Designing a minibinder for RusA

The target is a RusA family crossover junction endodeoxyribonuclease from Enterobacteriaceae.

Target sequence: MAVYNILPIGKPRMTHADKWKKCPEVMRYWAFYDHVRLLGICMPESNSYASFILLMPKSWNKKKRAELNGQHHQGKPDLDNLMECLMEALFEDDTHIWDSRVTKLWGENGQIIIRESE

Starting binder sequence: DEEKEFFKIGRKVYLLIQIFGSGINRSERLSDLIDELDEILESGDESNLDKLEEVYNKVIKVVKGQ

Folding the sequences together gives this model.
């Protein structure tokens, strides 16, 4: 099991070259890409679990944070966008070698948790 | 060339935020700097390179001062 302290993000919409060059979303995407490489994140070739731990908003009160910490994240970004962003950071040609289960949870720290299923 | 430098600095600032802002306890100072960075980048005005460099230096000071 490997736990990486990193803020998961969803793949941004890059519909126009001019738009994505100067948008905060594009720069956050490349910062995430750099962070993945800095941490040396690796995926097992088969039977892996990936859990995206999304940082709980600071606006939540203590009761709400205690209730939802570690629970299912039901909102944006979508799970497939999170997965796409991670795969693009890990691989240049990524879609064909991935066999994994993914989950999306709330947490006190942004994390990506990767473990091999037996 | 100035566009290239603009994106390099913005990318570095967001990387520092990735590393030091990943927890629920990230400082309000970093939150303010994120808002300032987003405003500069949304403008799309590369003449704001000096402002972007100032934000970068502020982020570095916050990180080093902790």
């Amino acid at each position: 099991m490997a736990v990486y302290n990193i803020l998961p993000i969803g793949k941004p919409r890059m519909t126009h070259a001019d738009k994505w060059k100067k948008c905060p979303e594009v720069m956050r995407y490349w910062a995430f890409y750099d962070h993945v490489r800095l941490l040396g994140i690796c995926m097992p070739e088969s039977n892996s679990y990936a859990s995206f731990i999304l940082l709980m908003p600071k606006s939540w009160n203590k009761k709400k944070r205690a209730e939802l910490n570690g629970q299912h994240h039901q909102g944006k970004p979508d799970l497939d966008n999170l997965m796409e962003c991670l795969m693009e950071a890990l691989f240049e040609d990524d879609t064909h070698i991935w066999d994994s289960r993914v989950t999306k949870l709330w947490g006190e720290n942004g994390q990506i948790i990767i473990r091999e299923s037996e | 060339d100035e566009e290239k430098e603009f994106f390099k600095i913005g990318r570095k600032v967001y990387l520092l935020i990735q590393i030091f802002g990943s927890g629920i306890n990230r400082s309000e100072r970093l939150s303010d700097l994120i808002d300032e960075l987003d405003e500069i980048l949304e403008s799309g005005d590369e003449s704001n390179l000096d402002k972007l460099e100032e934000v970068y230096n502020k982020v570095i000071k916050v990180v080093k001062g902790q």

All structures and outcomes here come from computer predictions, and none has been measured in the laboratory.

1. Problem: The starting binder is the first reference, the design to beat. How does it respond to F7->W/G10->L in helix 1? Solution: Computed binding goes up, and both substitutions carry forward in a new reference. Binder F7 rested on target M27, while W7 also reaches target K22. Binder L10 packs against M27, which glycine only grazed. Together, the larger side chains probably bury more of this methionine's nonpolar surface.

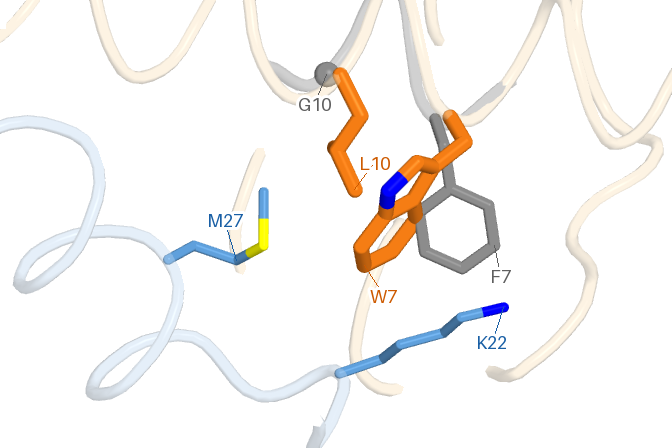
F7->W/G10->L beside target K22 and M27, with the old binder laid onto the new pose, old side chains gray, new ones orange and target residues blue. The close-ups each come from a single predicted structure, whose polar contacts are dashed; the discussion ignores those that don't recur across predictions.

2. Problem: What follows from F6->E/S22->V/R26->Y/D35->K? Solution: Computed binding goes up, making this the reference. Binder E6 forms a salt bridge with target K22. Binder V22 keeps serine's backbone hydrogen bond to target G110 and adds packing on target N5 and I6, while loop residue Y26 also meets N5. Binder K35 has no lasting target contact, and binder I24 leaves target R65 and E108. The new contacts plausibly outweigh that loss, though no single substitution can be credited.

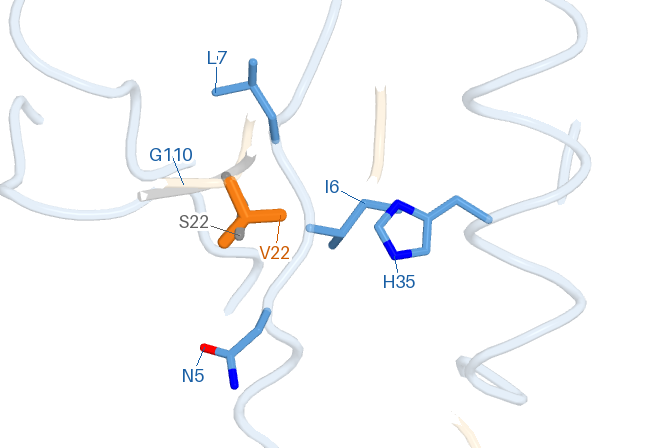
S22->V with target N5, I6, L7, H35 and G110.

3. Problem: How does E6->W/Q18->K fare in helix 1? Solution: Computed binding goes down sharply, and no reliable pose emerges. In the reference, binder E6 pairs with target K22, and binder Q18 hydrogen-bonds to the backbone of target L7 while lying against A31 and H35. Tryptophan cannot form a salt bridge, and lysine replaces a neutral amide with a charge. Either could be responsible.

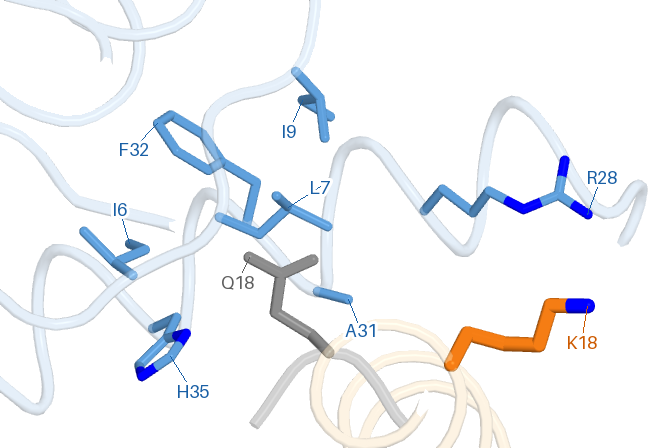
Q18->K laid onto the reference pose, near target L7, A31 and H35.

4. Problem: What about E6->L/L10->V/R11->Y/I60->T? Solution: There is a large drop in computed binding. The pose shifts, and binder L6 and V10 both miss target K22. Binder Y11 still packs on target M27 and W30, but offers target D34 a hydrogen bond where arginine made a salt bridge. In helix 3, binder T60 loses isoleucine's contact with target L38. Giving up both charge pairs probably contributes.

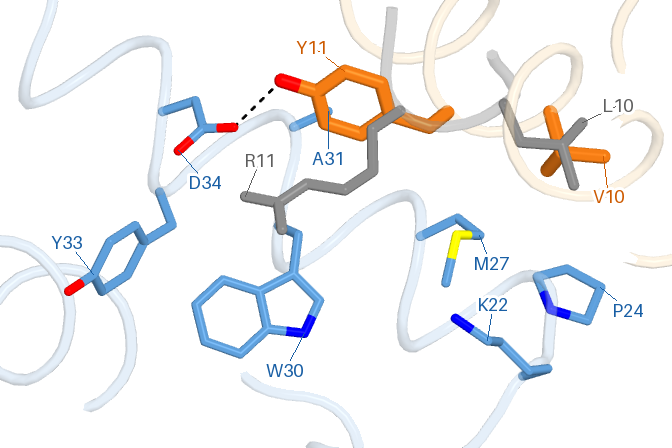
R11->Y/L10->V with target K22, M27, W30, A31 and D34.

5. Problem: What does E6->A/R11->K/Y14->R/I19->T do to helix 1? Solution: Computed binding goes far down, with no trustworthy pose. Binder Y14 had covered target P24, M27 and R28, so arginine there might be repelled by R28. Binder K11 preserves the positive charge, but A6 cannot pair with target K22, and T19 offers target H35 less nonpolar surface than isoleucine did.

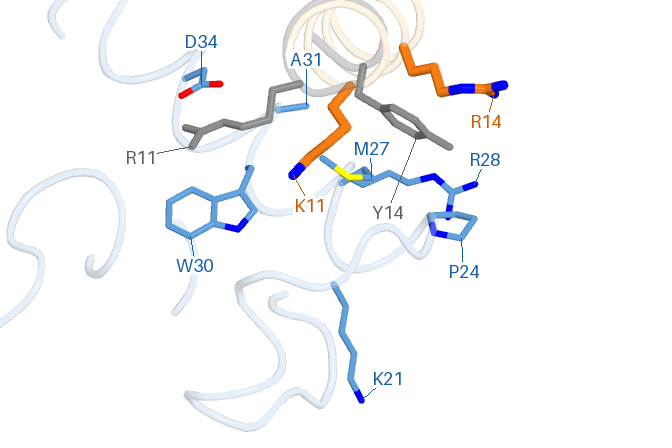
R11->K/Y14->R laid onto the reference pose, near target P24, M27, R28, W30 and D34.

6. Problem: Where does I24->A/Y26->F/V63->I, in a loop and helix 3, lead? Solution: Computed binding is essentially unchanged, and the reference stays. Binder F26 meets target N5 as tyrosine did, suggesting that the hydroxyl is dispensable. Binder I63 takes over valine's contact with target L38. Binder A24 loses a backbone hydrogen bond to target N109, with little apparent cost.

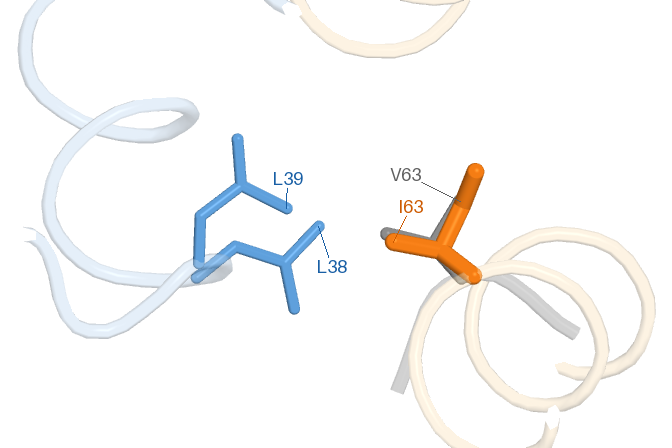
V63->I beside target L38 and L39.

7. Problem: What is the effect of L15->V/V22->Q/Y26->T/K64->V? Solution: Computed binding goes down. Binder Q22 retains valine's contacts, but the other three side chains become shorter. Binder V15 trades target H35 for A31, binder T26 no longer reaches target N5, and binder V64 only skims target L38. Thinner packing at several sites is a likely explanation.

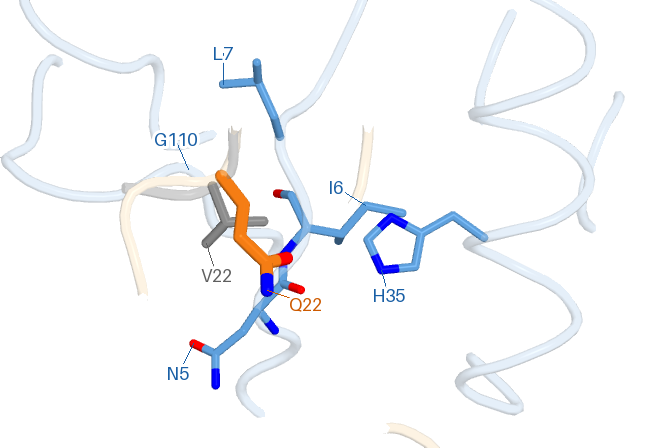
V22->Q with target N5, I6, L7, H35 and G110.

8. Problem: How does the binder take W7->Y/I19->S/V22->L/Q66->M? Solution: Down goes computed binding, by a wide margin. Binder W7 packed on target W20, K22, M27 and W30. Y7 keeps the first three and hydrogen-bonds to W30 and the target K19 backbone. However, binder S19 scarcely reaches target H35, binder L22 loses the packing on target N5 and I6 and the bond to G110, and binder M66 makes no stable contact. Binder Q18 also releases target L7, so this end of helix 1 seems to loosen.

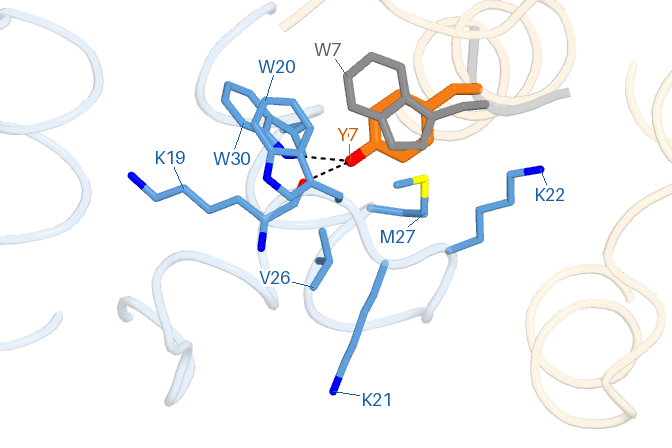
W7->Y among target K19, W20, K22, M27 and W30.

9. Problem: What comes of W7->D/R11->Y/Q18->Y/Y26->S? Solution: Computed binding goes down steeply, leaving no dependable pose. Binder D7 replaces a broad ring suited to target W20 and W30 with a small charged group. The binder also gives up the R11 charge opposite target D34, the Q18 amide beside target L7 and the Y26 ring on target N5. Any of these losses could matter.

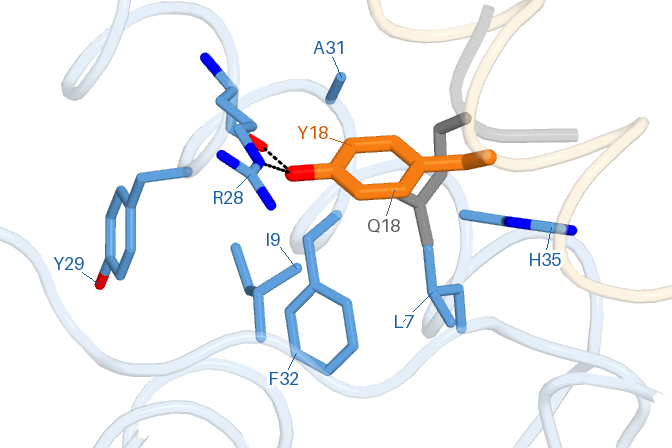
Q18->Y near target L7, A31, F32 and H35.

10. Problem: What happens with E6->Y/Y14->R/G23->N/I24->L? Solution: The result is a large fall in computed binding, with the binder's placement uncertain. As in design 5, the binder loses its partner for target K22 and introduces an arginine where tyrosine lay against target R28. Binder loop positions 23 and 24, previously near target N109, change too, so the cause remains open.

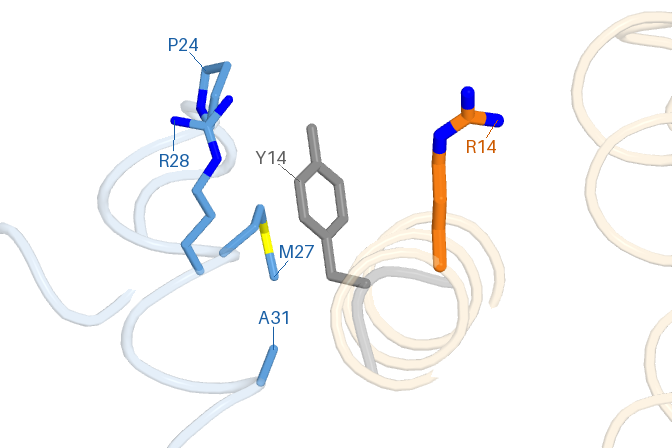
Y14->R laid onto the reference pose, near target P24, M27, R28 and A31.

11. Problem: How does E5->R/L10->K/G23->N/D50->E compare with the reference? Solution: Computed binding goes down a long way. Binder positions 5 and 50 have no regular target contact before or after, and N23, like glycine, only brushes target N109. Binder K10 hardly engages target K22 and M27, where leucine packed, perhaps because its charge suits neither a lysine nor a methionine. Binder helix 3 also loses its hold on target L38.

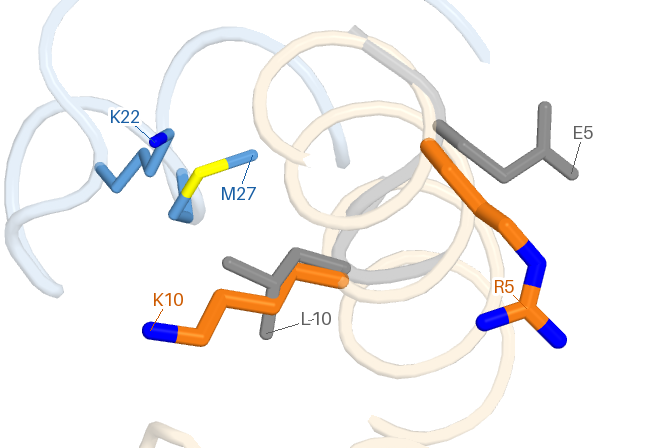
L10->K/E5->R with target K22 and M27.

12. Problem: What does L15->F/I24->L/V63->F bring? Solution: Computed binding goes down. Yet each new side chain reaches further: binder F15 adds target L38, L24 adds target N5, and F63 adds target L39. Meanwhile, binder I60 leaves L38, and binder E6 stops packing on target K22. The rings may crowd the area around L38, but the contacts do not clearly explain the decline.

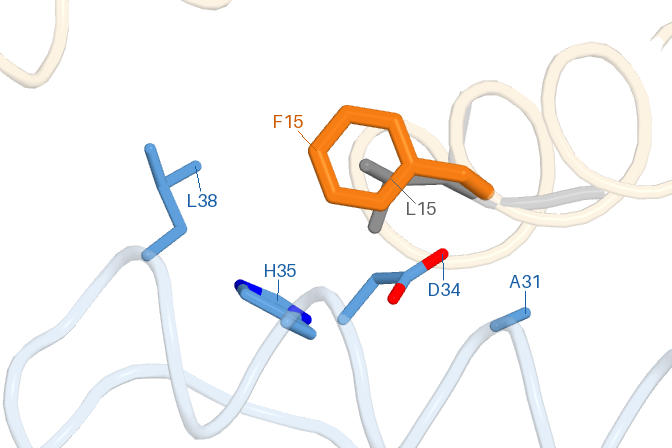
L15->F with target A31, D34, H35 and L38.

13. Problem: What results from E2->R/I34->Q/L37->F, in helices 1 and 2? Solution: Computed binding goes up, and all three substitutions enter the reference. None of these binder positions holds a contact with the target before or after. Binder E6 even loses its packing on target K22, though the salt bridge survives. The contacts cannot account for the gain, which might reflect the binder's own fold or overall charge.

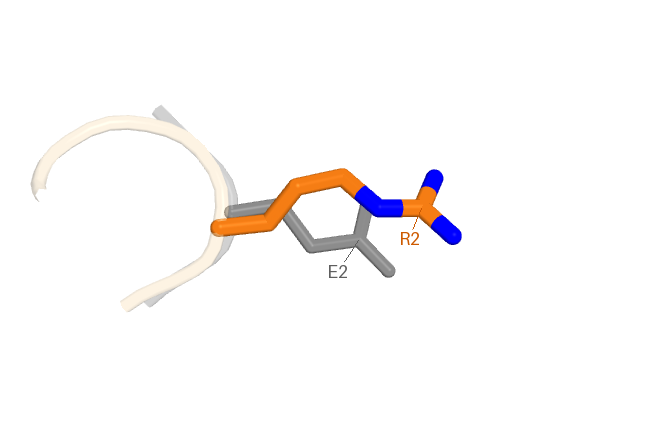
E2->R, with no target residue near enough to draw.

14. Problem: How does E3->A/R11->Y/L15->K/I24->L perform? Solution: Computed binding goes down heavily, and no convincing pose is found. Binder E3 and I24 had only marginal contacts, whereas R11 paired with target D34 and L15 packed on target D34 and H35. Lysine at 15 could in principle supply a replacement charge, but that is evidently not enough here. Every design containing R11->Y has fallen far, always alongside other substitutions.

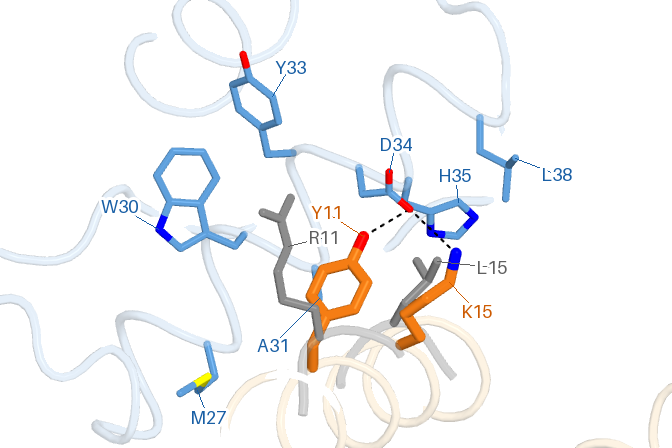
R11->Y/L15->K with target M27, W30, D34, H35 and L38.

15. Problem: What is the outcome of E3->L/Q18->I/I19->H in helix 1? Solution: A steep drop in computed binding comes with an unresolved pose. In the current reference, binder Q18 hydrogen-bonds to both the target L7 backbone and H35, which isoleucine's side chain cannot do. Binder H19 also replaces a nonpolar contact on H35 with a polar ring. These seem likelier causes than binder position 3, which only grazed target K22.

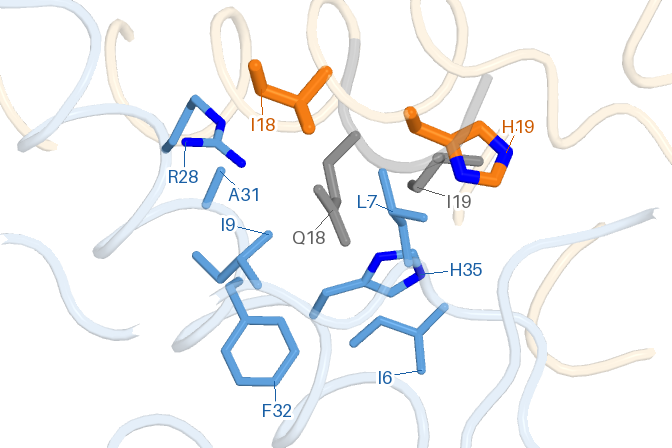
Q18->I/I19->H near target L7, A31, F32 and H35.

16. Problem: What do we get from E6->R/Y14->V/L15->F? Solution: Computed binding goes down substantially. Binder R6 loses contact with the like-charged target K22, although binder E3 picks up the salt bridge. Binder V14 keeps target M27 and R28 but misses P24. Binder F15 retains target D34 and H35, while neighboring Q18 stops packing on H35. Reduced coverage of the target's helical surface may contribute.

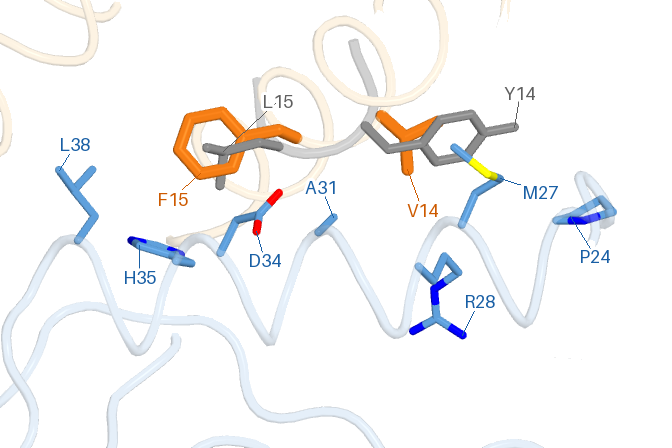
Y14->V/L15->F with target P24, M27, R28, D34 and H35.

17. Problem: Where does E6->D/Y14->M/Q18->G leave the binder? Solution: Computed binding goes down. Binder D6 keeps the negative charge but loses the salt bridge to target K22, perhaps for lack of reach. Binder M14 holds only target M27, leaving P24 and R28. Binder G18 forfeits the hydrogen bonds to target L7 and H35, and glycine also tends to destabilize helices.

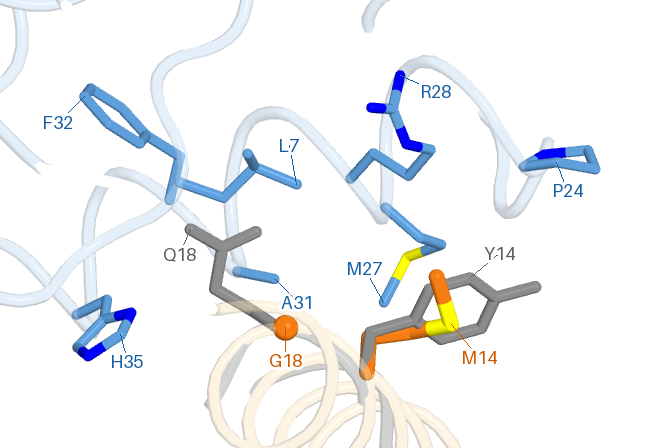
Y14->M/Q18->G with target L7, P24, M27, R28 and H35.

18. Problem: What does S31->R/K61->V, in helices 2 and 3, produce? Solution: Computed binding stays about level, so the reference stands. Neither binder position engages the target with its old or new side chain, which probably explains the tolerance. Binder Y26 slips off target N5 without an evident penalty.

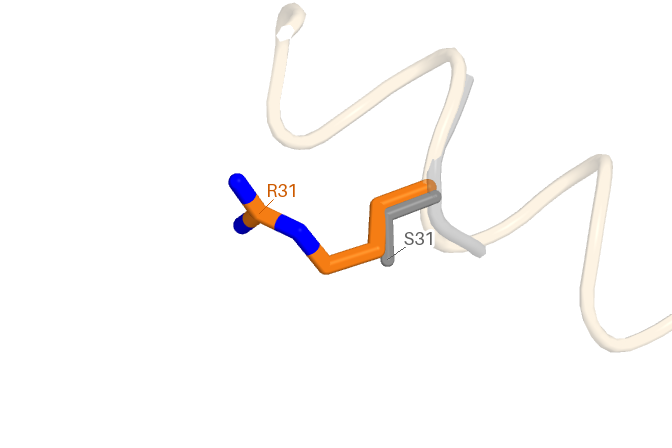
S31->R, with no target residue within drawing range.

19. Problem: How does L15->I/Q18->R/Y26->W turn out? Solution: Computed binding goes down. Binder I15 and W26 preserve their predecessors' contacts. Binder R18 still hydrogen-bonds to the target L7 backbone, but loses target A31 and H35, and binder Y14 leaves target R28. This suggests that the backbone bond alone cannot replace glutamine's full fit.

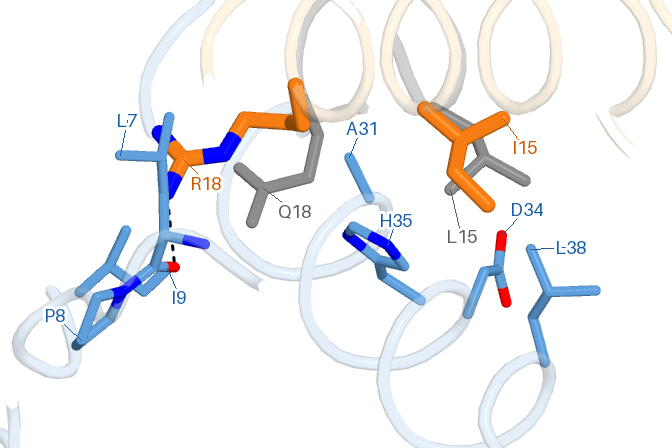
Q18->R/L15->I with target L7, A31, D34, H35 and L38.

Design 13 is the best overall, with computed binding far above the start and a confidently predicted interface. It combines F7->W/G10->L, F6->E/S22->V/R26->Y/D35->K and E2->R/I34->Q/L37->F.

Final binder sequence: DREKEEWKILRKVYLLIQIFGVGINYSERLSDLQKEFDEILESGDESNLDKLEEVYNKVIKVVKGQ

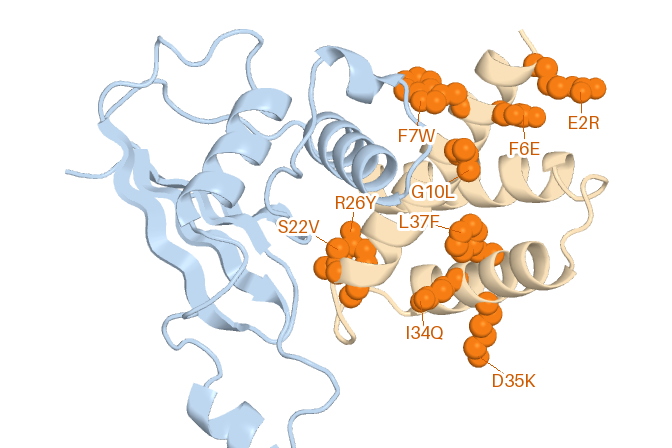
The final complex, with the target pale blue, the binder pale orange and side chains that differ from the start as orange spheres.

The predictions favor an interface carried by binder helix 1, although the substitutions came in groups and individual preferences are inferred. They favor tryptophan at 7 against target W20 and W30, leucine at 10 against K22 and M27, and tyrosine at 14 across P24, M27 and R28. Around this patch, glutamate at 6 pairs with target K22, and arginine at 11 with target D34.

Further along, the favored side chains are leucine at 15 and isoleucine at 19 against target H35, a neutral amide at 18 bonding to H35 and the L7 backbone, and valine at 22 against target N5 and I6. At the edges, an aromatic ring at binder 26 meets N5, binder N25 hydrogen-bonds to target E108, and binder I60, V63 and K64 cover target L38.

The predictions argue against removing either charge pair, replacing binder Q18, putting charges at binder positions 7, 10, 14 or 15, shrinking the nonpolar side chains that pack on the target, or crowding target L38 with large rings.